Fitting a nanobody to an acetyltransferase surface

A surface that mixes charged side chains with nonpolar ones poses a chemical problem: a binder gains from covering the nonpolar atoms, but pays for every charge it strips of water without supplying a partner. The site considered here, on a GCN5-related N-acetyltransferase from Agrococcus jejuensis, is such a surface, built from helices and strands and rich in acidic residues.

Target sequence: MRSHPSPPDGTTDAADSRQPLVSRRAPPYPGCMSESPEVEIVDAAEQGRFELRVGGELVSFVDYADHDGRRAFPHTQTYPEFGGRGYGTQVVRAALDEAVAAGRSVVPSCPFVRAVVQQHPAEYGALVA

Starting nanobody (VHH) sequence: QVQLQESGGGLVQPGGSLRLSCAASGSISSVNVMGWYRQTPGNQRELVATIGRYRATKYADSLKGRFTISRENAENTVYLQMNSLKPEDTAIYYCKYVSLTGRGERGEYWGQGTQVTVSS

All structures and binding outcomes here are computed predictions, with no affinity measurements behind them. Numbering runs sequentially along each chain and follows no antibody scheme. Every edit is made to the nanobody, and each design is compared with the working design, the best so far.

The first design is Y54D/A56R/L100K. In the nanobody's CDR2 loop, Y54 rests on target helix residues Q90, R93 and A94, and A56 touches target strand residue I41. In CDR3, L100 lies against target E123. Computed binding goes down sharply, and no reliable pose emerges. Burying new charges may be costly, but the three edits cannot be judged separately.

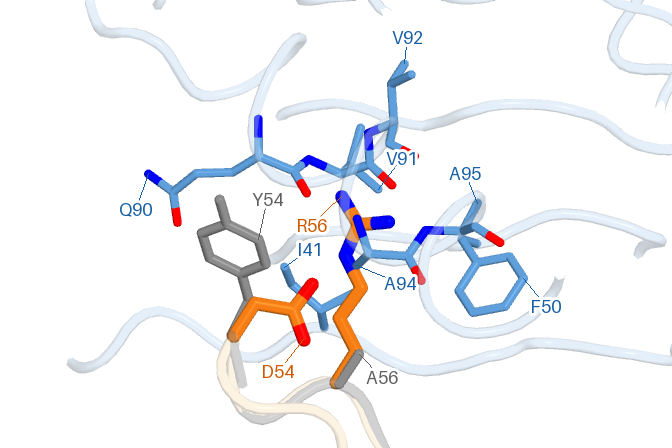
Y54D and A56R are laid onto the earlier pose near target I41, F50, Q90 and A94, with old side chains gray, new ones orange and target residues blue. In every panel, a dashed line is a polar contact in that particular model; only those that persist from model to model count as bonds in the text.

R53W replaces a CDR2 arginine that forms salt bridges with target D97 and E123 and a hydrogen bond with Y124, despite lying near the target's positive R93. Predicted binding is greatly reduced. Tryptophan only grazes D97, and although binder L100 gains target Y124, binder T57 and K58 lose target D43. Bulk apparently cannot substitute for a positive charge between two carboxylates.

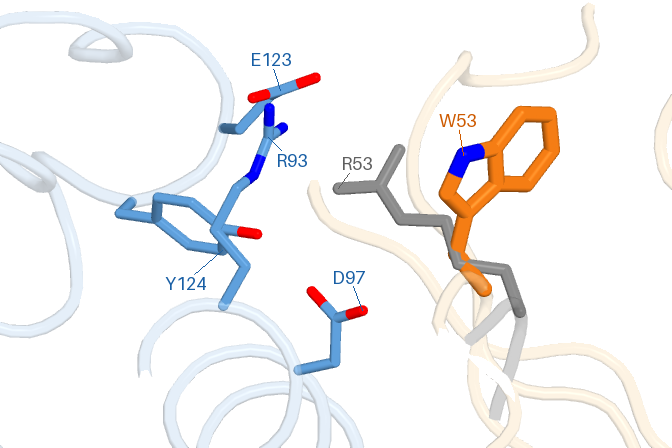
R53W is shown with target R93, D97, E123 and Y124.

Y54V changes only the tyrosine lying on target Q90, R93 and A94. This design comes out far behind in the prediction, with no dependable placement. Valine is nonpolar but short, and probably cannot cover the helix as a broad ring does.

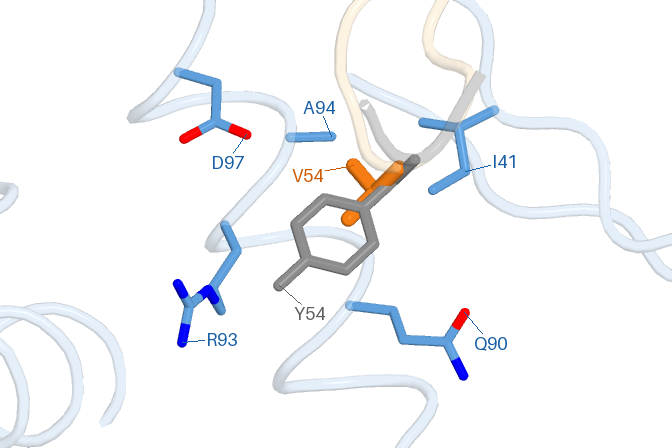
Y54V is shown with target I41, Q90, R93, A94 and D97.

V33I/T57S alters a CDR1 valine touching target D97 and A101, and a CDR2 threonine whose backbone hydrogen-bonds to those of target I41 and D43. The modelled interface deteriorates. Serine keeps the backbone bonds, while isoleucine touches target E98 and A101. Binder K58 loses its salt bridge to D43, and binder R106 leaves target G103. Even conservative edits may disturb their neighbours, though which one does so here is unclear.

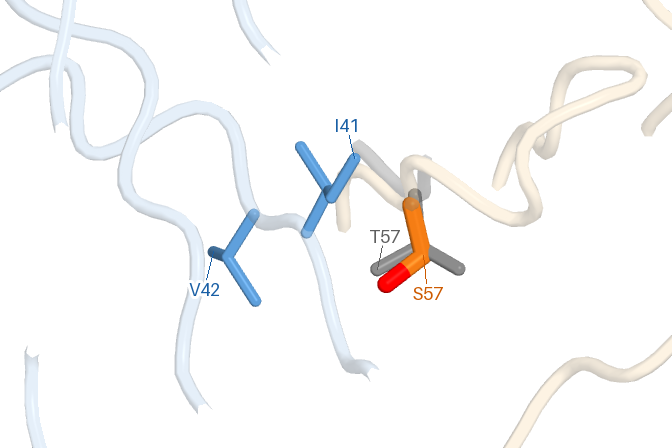
T57S is shown beside target I41 and V42.

K58E/R106T replaces two positive residues. K58 forms salt bridges with target D43 and E98, near target R104, while R106 in CDR3 hydrogen-bonds to the backbone of target V100 and A101 and touches G103. Computed binding falls steeply, leaving no trustworthy pose. A glutamate facing two acids is a plausible cause, but losing the arginine may also matter.

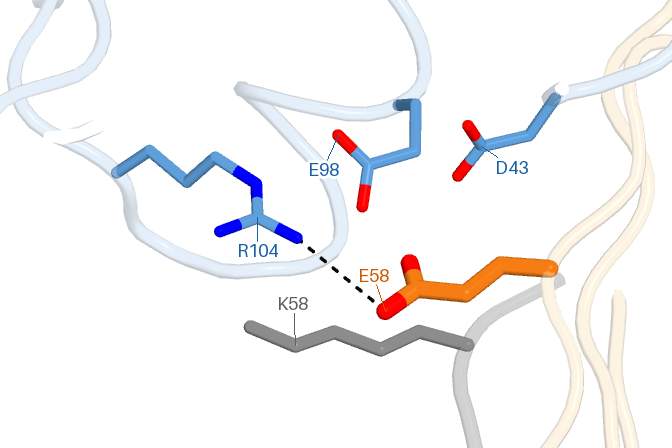
K58E is shown with target D43, E98 and R104.

A56L/G102A/R106Q is also made on the starting sequence. A56 touches only target I41, G102 in CDR3 has no steady partner, and R106 holds the target backbone at V100 and A101. The combination comes out ahead in the prediction and becomes the working design. In a shifted pose, leucine reaches target I41, V42, F50 and E98, alanine meets target A126 and L127, and glutamine makes no lasting contact. Binder L100 replaces V33 against target A101, and binder T57 and K58 lose contacts with target D43. Added nonpolar burial probably outweighs the losses, though no single edit can be credited.

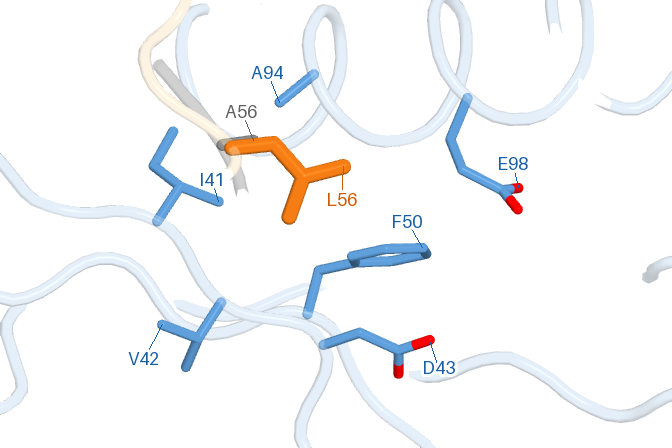
A56L is shown among target I41, V42, F50, A94 and E98.

V31L/R55Y changes a CDR1 valine lying on target D97, V100 and E123, and a CDR2 arginine that merely brushes target V39 and I41. Predicted binding is improved, and both edits are carried forward. The pose moves again. Leucine keeps D97 and V100, while tyrosine touches target S23 and forms a backbone hydrogen bond with I41. Better pairing with the target strand may explain the gain, but either edit could contribute.

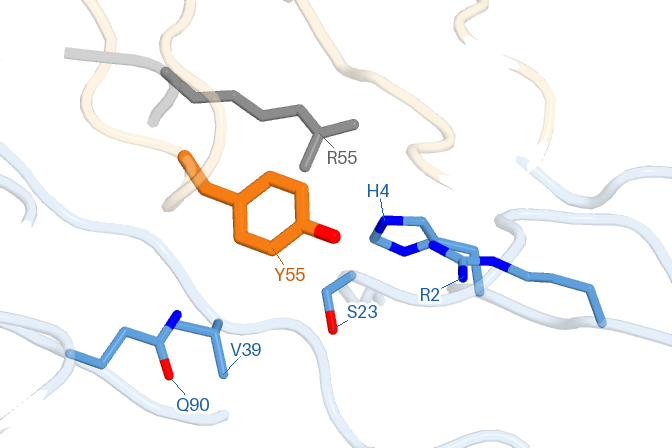
R55Y is shown with target R2, H4, S23, V39 and Q90.

L56R replaces the leucine nestled against target I41, V42, F50 and E98. The modelled interface deteriorates severely, and the nanobody cannot be placed with confidence. Arginine could in principle pair with E98, but the rest of this patch is hydrophobic and probably accommodates a charge poorly.

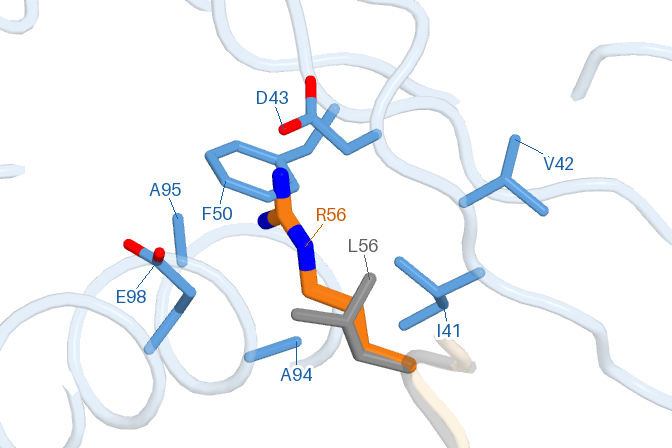
L56R is laid onto the earlier pose near target I41, V42, F50 and E98.

R53L/G104V edits the arginine bonded to target D97, E123 and Y124, along with a CDR3 glycine that skims target V100. Computed binding goes far down. In the shifted pose, leucine scarcely reaches D97, valine finds no steady partner, and binder A102 loses target A126. The missing salt bridges are the likeliest cause, since R53W loses them too.

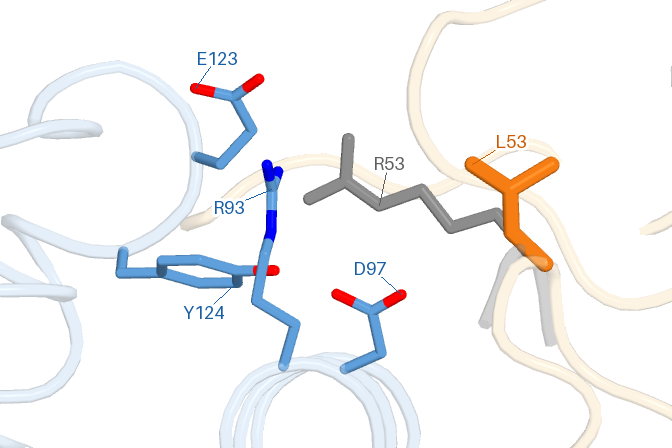
R53L is shown with target R93, D97, E123 and Y124.

Next comes Y54S/L56V/G104F. In the working design, Y54 covers target Q90, R93, A94 and D97, hydrogen-bonding to R93 and, through its backbone, to Q90. L56 sits on the patch around target I41 and F50, and G104 skims target V100. The design falls far behind in the prediction and has no reliable pose. Shrinking two well-packed side chains could account for this, as could the new bulk in CDR3.

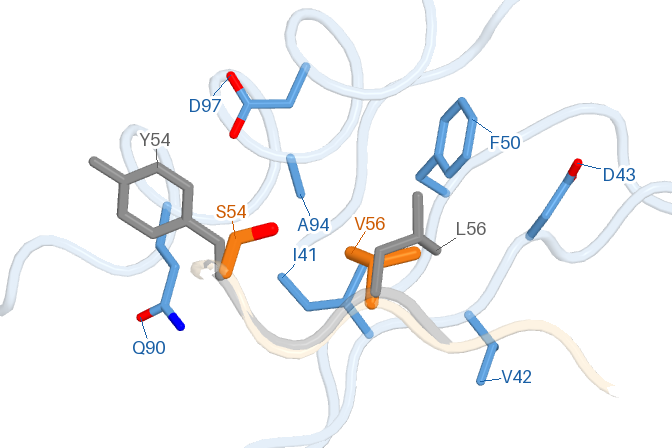
Y54S and L56V are laid onto the earlier pose near target I41, F50, Q90, A94 and D97.

Y54K puts lysine in place of the ring spanning target Q90, R93, A94 and D97. Predicted binding is much reduced, and no convincing complex forms. A flexible chain lacks the ring's flat face, and repulsion from R93 may offset any attraction to D97.

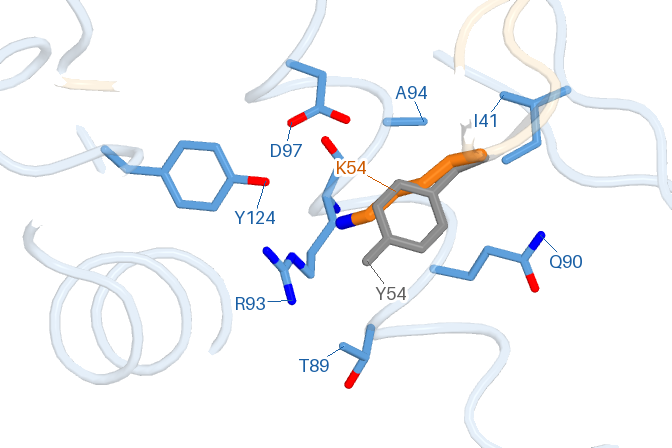
Y54K is laid onto the earlier pose near target Q90, R93, A94 and D97.

Y54F removes the hydroxyl from the same tyrosine, which lies along the helix and hydrogen-bonds to target R93. Computed binding goes up, and the edit joins the working design. Phenylalanine loses that bond but retains the packing and the backbone bond to target Q90. As the pose adjusts, binder T57 gains a hydrogen bond to target E40, and binder A102 leaves target A126. The ring seems to be what matters, and the hydroxyl may not repay the cost of shedding its water.

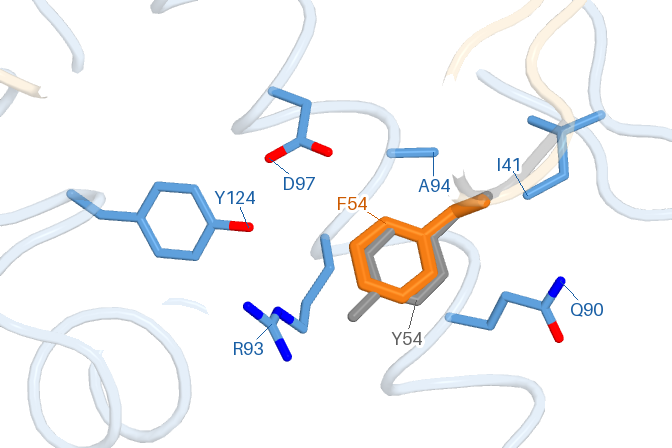
Y54F is shown with target Q90, R93, A94, D97 and Y124.

R53Q substitutes a neutral amide for the arginine that engages target D97, E123 and Y124. The modelled interface deteriorates greatly. Glutamine hardly touches D97, and a new hydrogen bond from binder T57 to the backbone of target I41 does not compensate. Polarity alone appears insufficient without arginine's reach and charge.

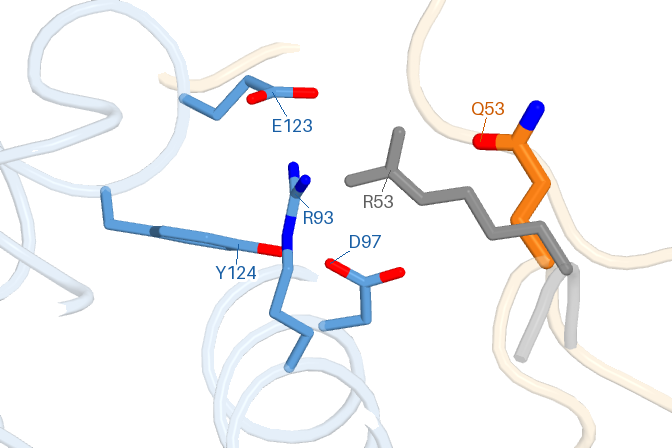
R53Q is shown with target R93, D97, E123 and Y124.

R53H/Y55I/L56F changes the arginine bridging target D97 and E123, the tyrosine paired with the backbone of target I41, and the leucine against target I41, V42, F50 and E98. Computed binding drops steeply, with no dependable pose. Histidine is short and mostly neutral, so lost salt bridges may be enough to explain this, and the other edits remain hard to judge.

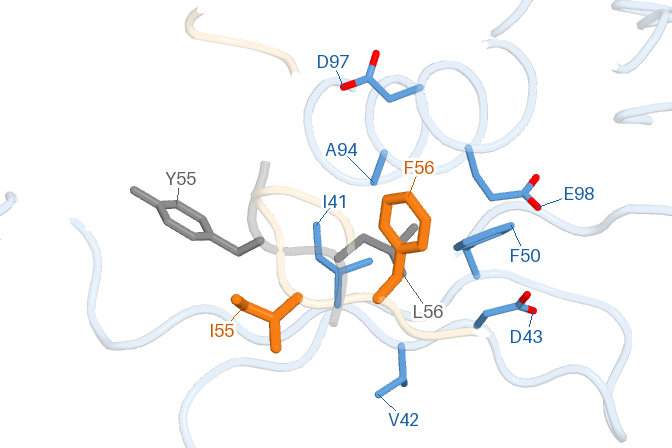
L56F and Y55I are shown with target I41, V42, F50, D97 and E98.

L56S places a small polar residue where leucine meets target I41, V42, F50 and E98. It comes out far behind in the prediction. Serine touches only I41 and the pose shifts, breaking the hydrogen bonds from binder F54, Y55 and T57 to target Q90, I41 and E40, respectively. This suggests that leucine also holds the surrounding loop in position.

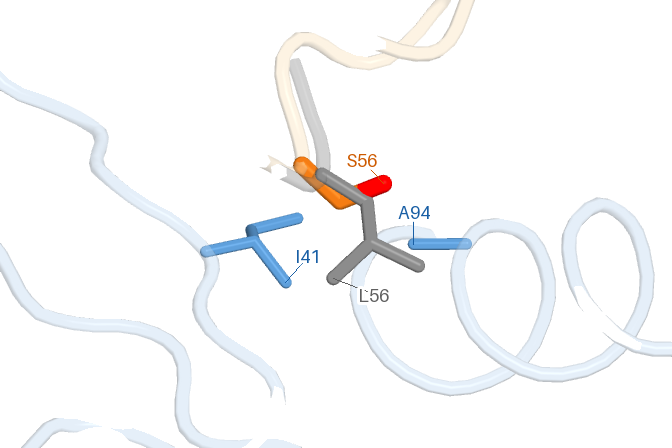
L56S is shown near target I41 and A94, with the old binder laid onto the new pose.

F54Y/L56G restores the hydroxyl to the ring on target Q90, R93, A94 and D97, and removes the side chain lying against target I41 and F50. Predicted binding is sharply reduced, and the placement becomes uncertain. Since tyrosine supports a defined pose in earlier designs, glycine is the stronger suspect.

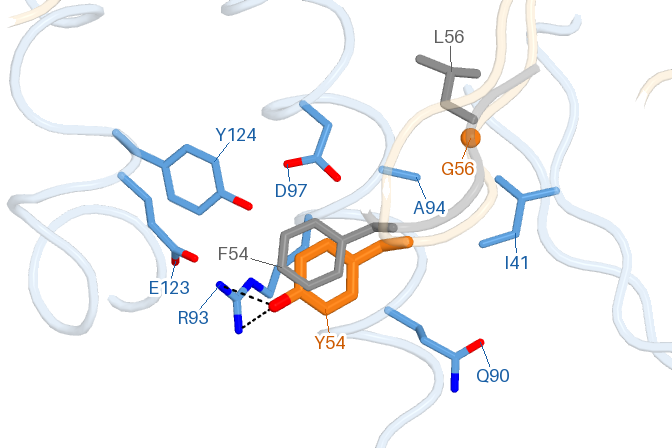
F54Y and L56G are shown with target I41, Q90, R93, A94 and D97.

L56G alone keeps F54 while removing the leucine that contacts target I41, V42, F50 and E98. Computed binding goes down heavily, again without a reliable pose. Glycine is therefore sufficient for a large predicted loss, probably because it leaves the patch uncovered and loosens the loop.

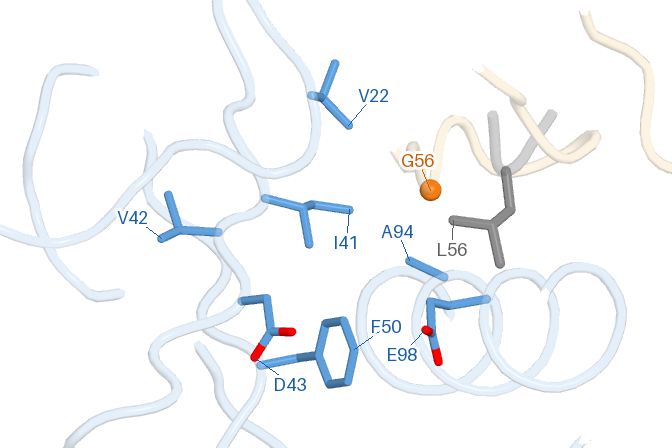
L56G is shown with target I41, V42, F50, A94 and E98.

L56W/Y59T enlarges the residue on that same target patch and replaces a CDR2 tyrosine that only brushes target E40. The modelled interface deteriorates badly, and no credible pose is found. Tryptophan may be too large for the space between strand and helix, although an effect of Y59T cannot be excluded.

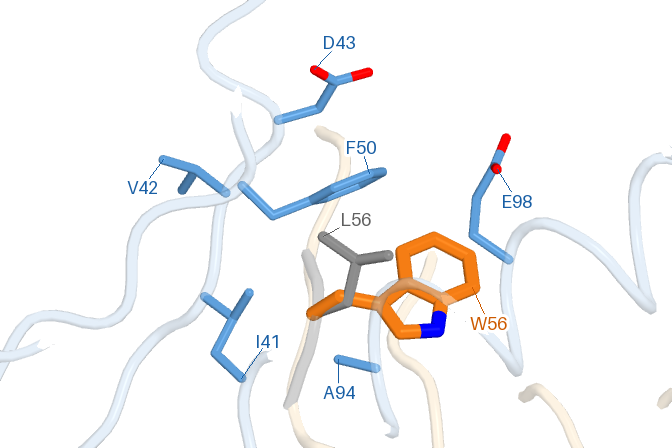
L56W is laid onto the earlier pose near target I41, V42, F50, A94 and E98.

The best design overall is V31L/Y54F/R55Y/A56L/G102A/R106Q. It comes out far ahead of the starting nanobody in the prediction, with a confidently modelled interface.

Final sequence: QVQLQESGGGLVQPGGSLRLSCAASGSISSLNVMGWYRQTPGNQRELVATIGRFYLTKYADSLKGRFTISRENAENTVYLQMNSLKPEDTAIYYCKYVSLTARGEQGEYWGQGTQVTVSS

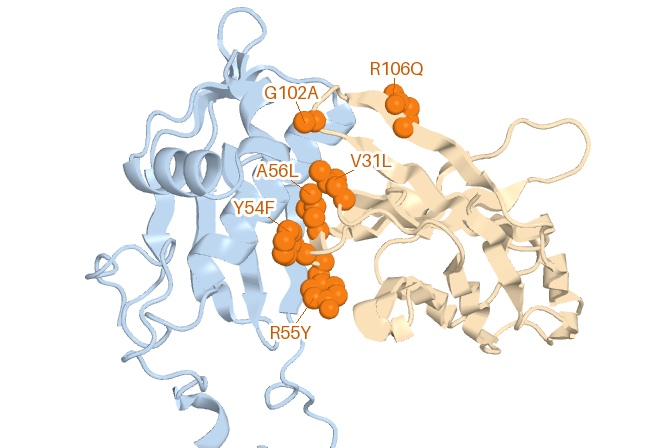
The whole final complex is shown with the target pale blue, the binder pale orange and the side chains that differ from the start as orange spheres.

For this target, the predictions favor an interface carried by binder positions 53 to 57 in CDR2. Position 53 calls for arginine, long and positive, to join target D97, E123 and Y124. Position 54 calls for an aromatic ring along the target helix from Q90 to D97, with phenylalanine preferred to tyrosine. Position 56 calls for a medium-sized hydrophobic side chain, leucine among those tried, against target I41, V42, F50 and E98. Binder Y55 and T57 pair with the backbone of target I41, and T57 also bonds to target E40.

Around this core, binder L31 rests on target D97 and V100, binder L100 on target A101, and binder A102 on target E123, though their individual contributions are untested. The predictions argue against neutral replacements at 53, loss of the ring at 54, and charged or very small residues at 56. Large aromatics at 56 also look unfavorable, but appear only alongside other edits.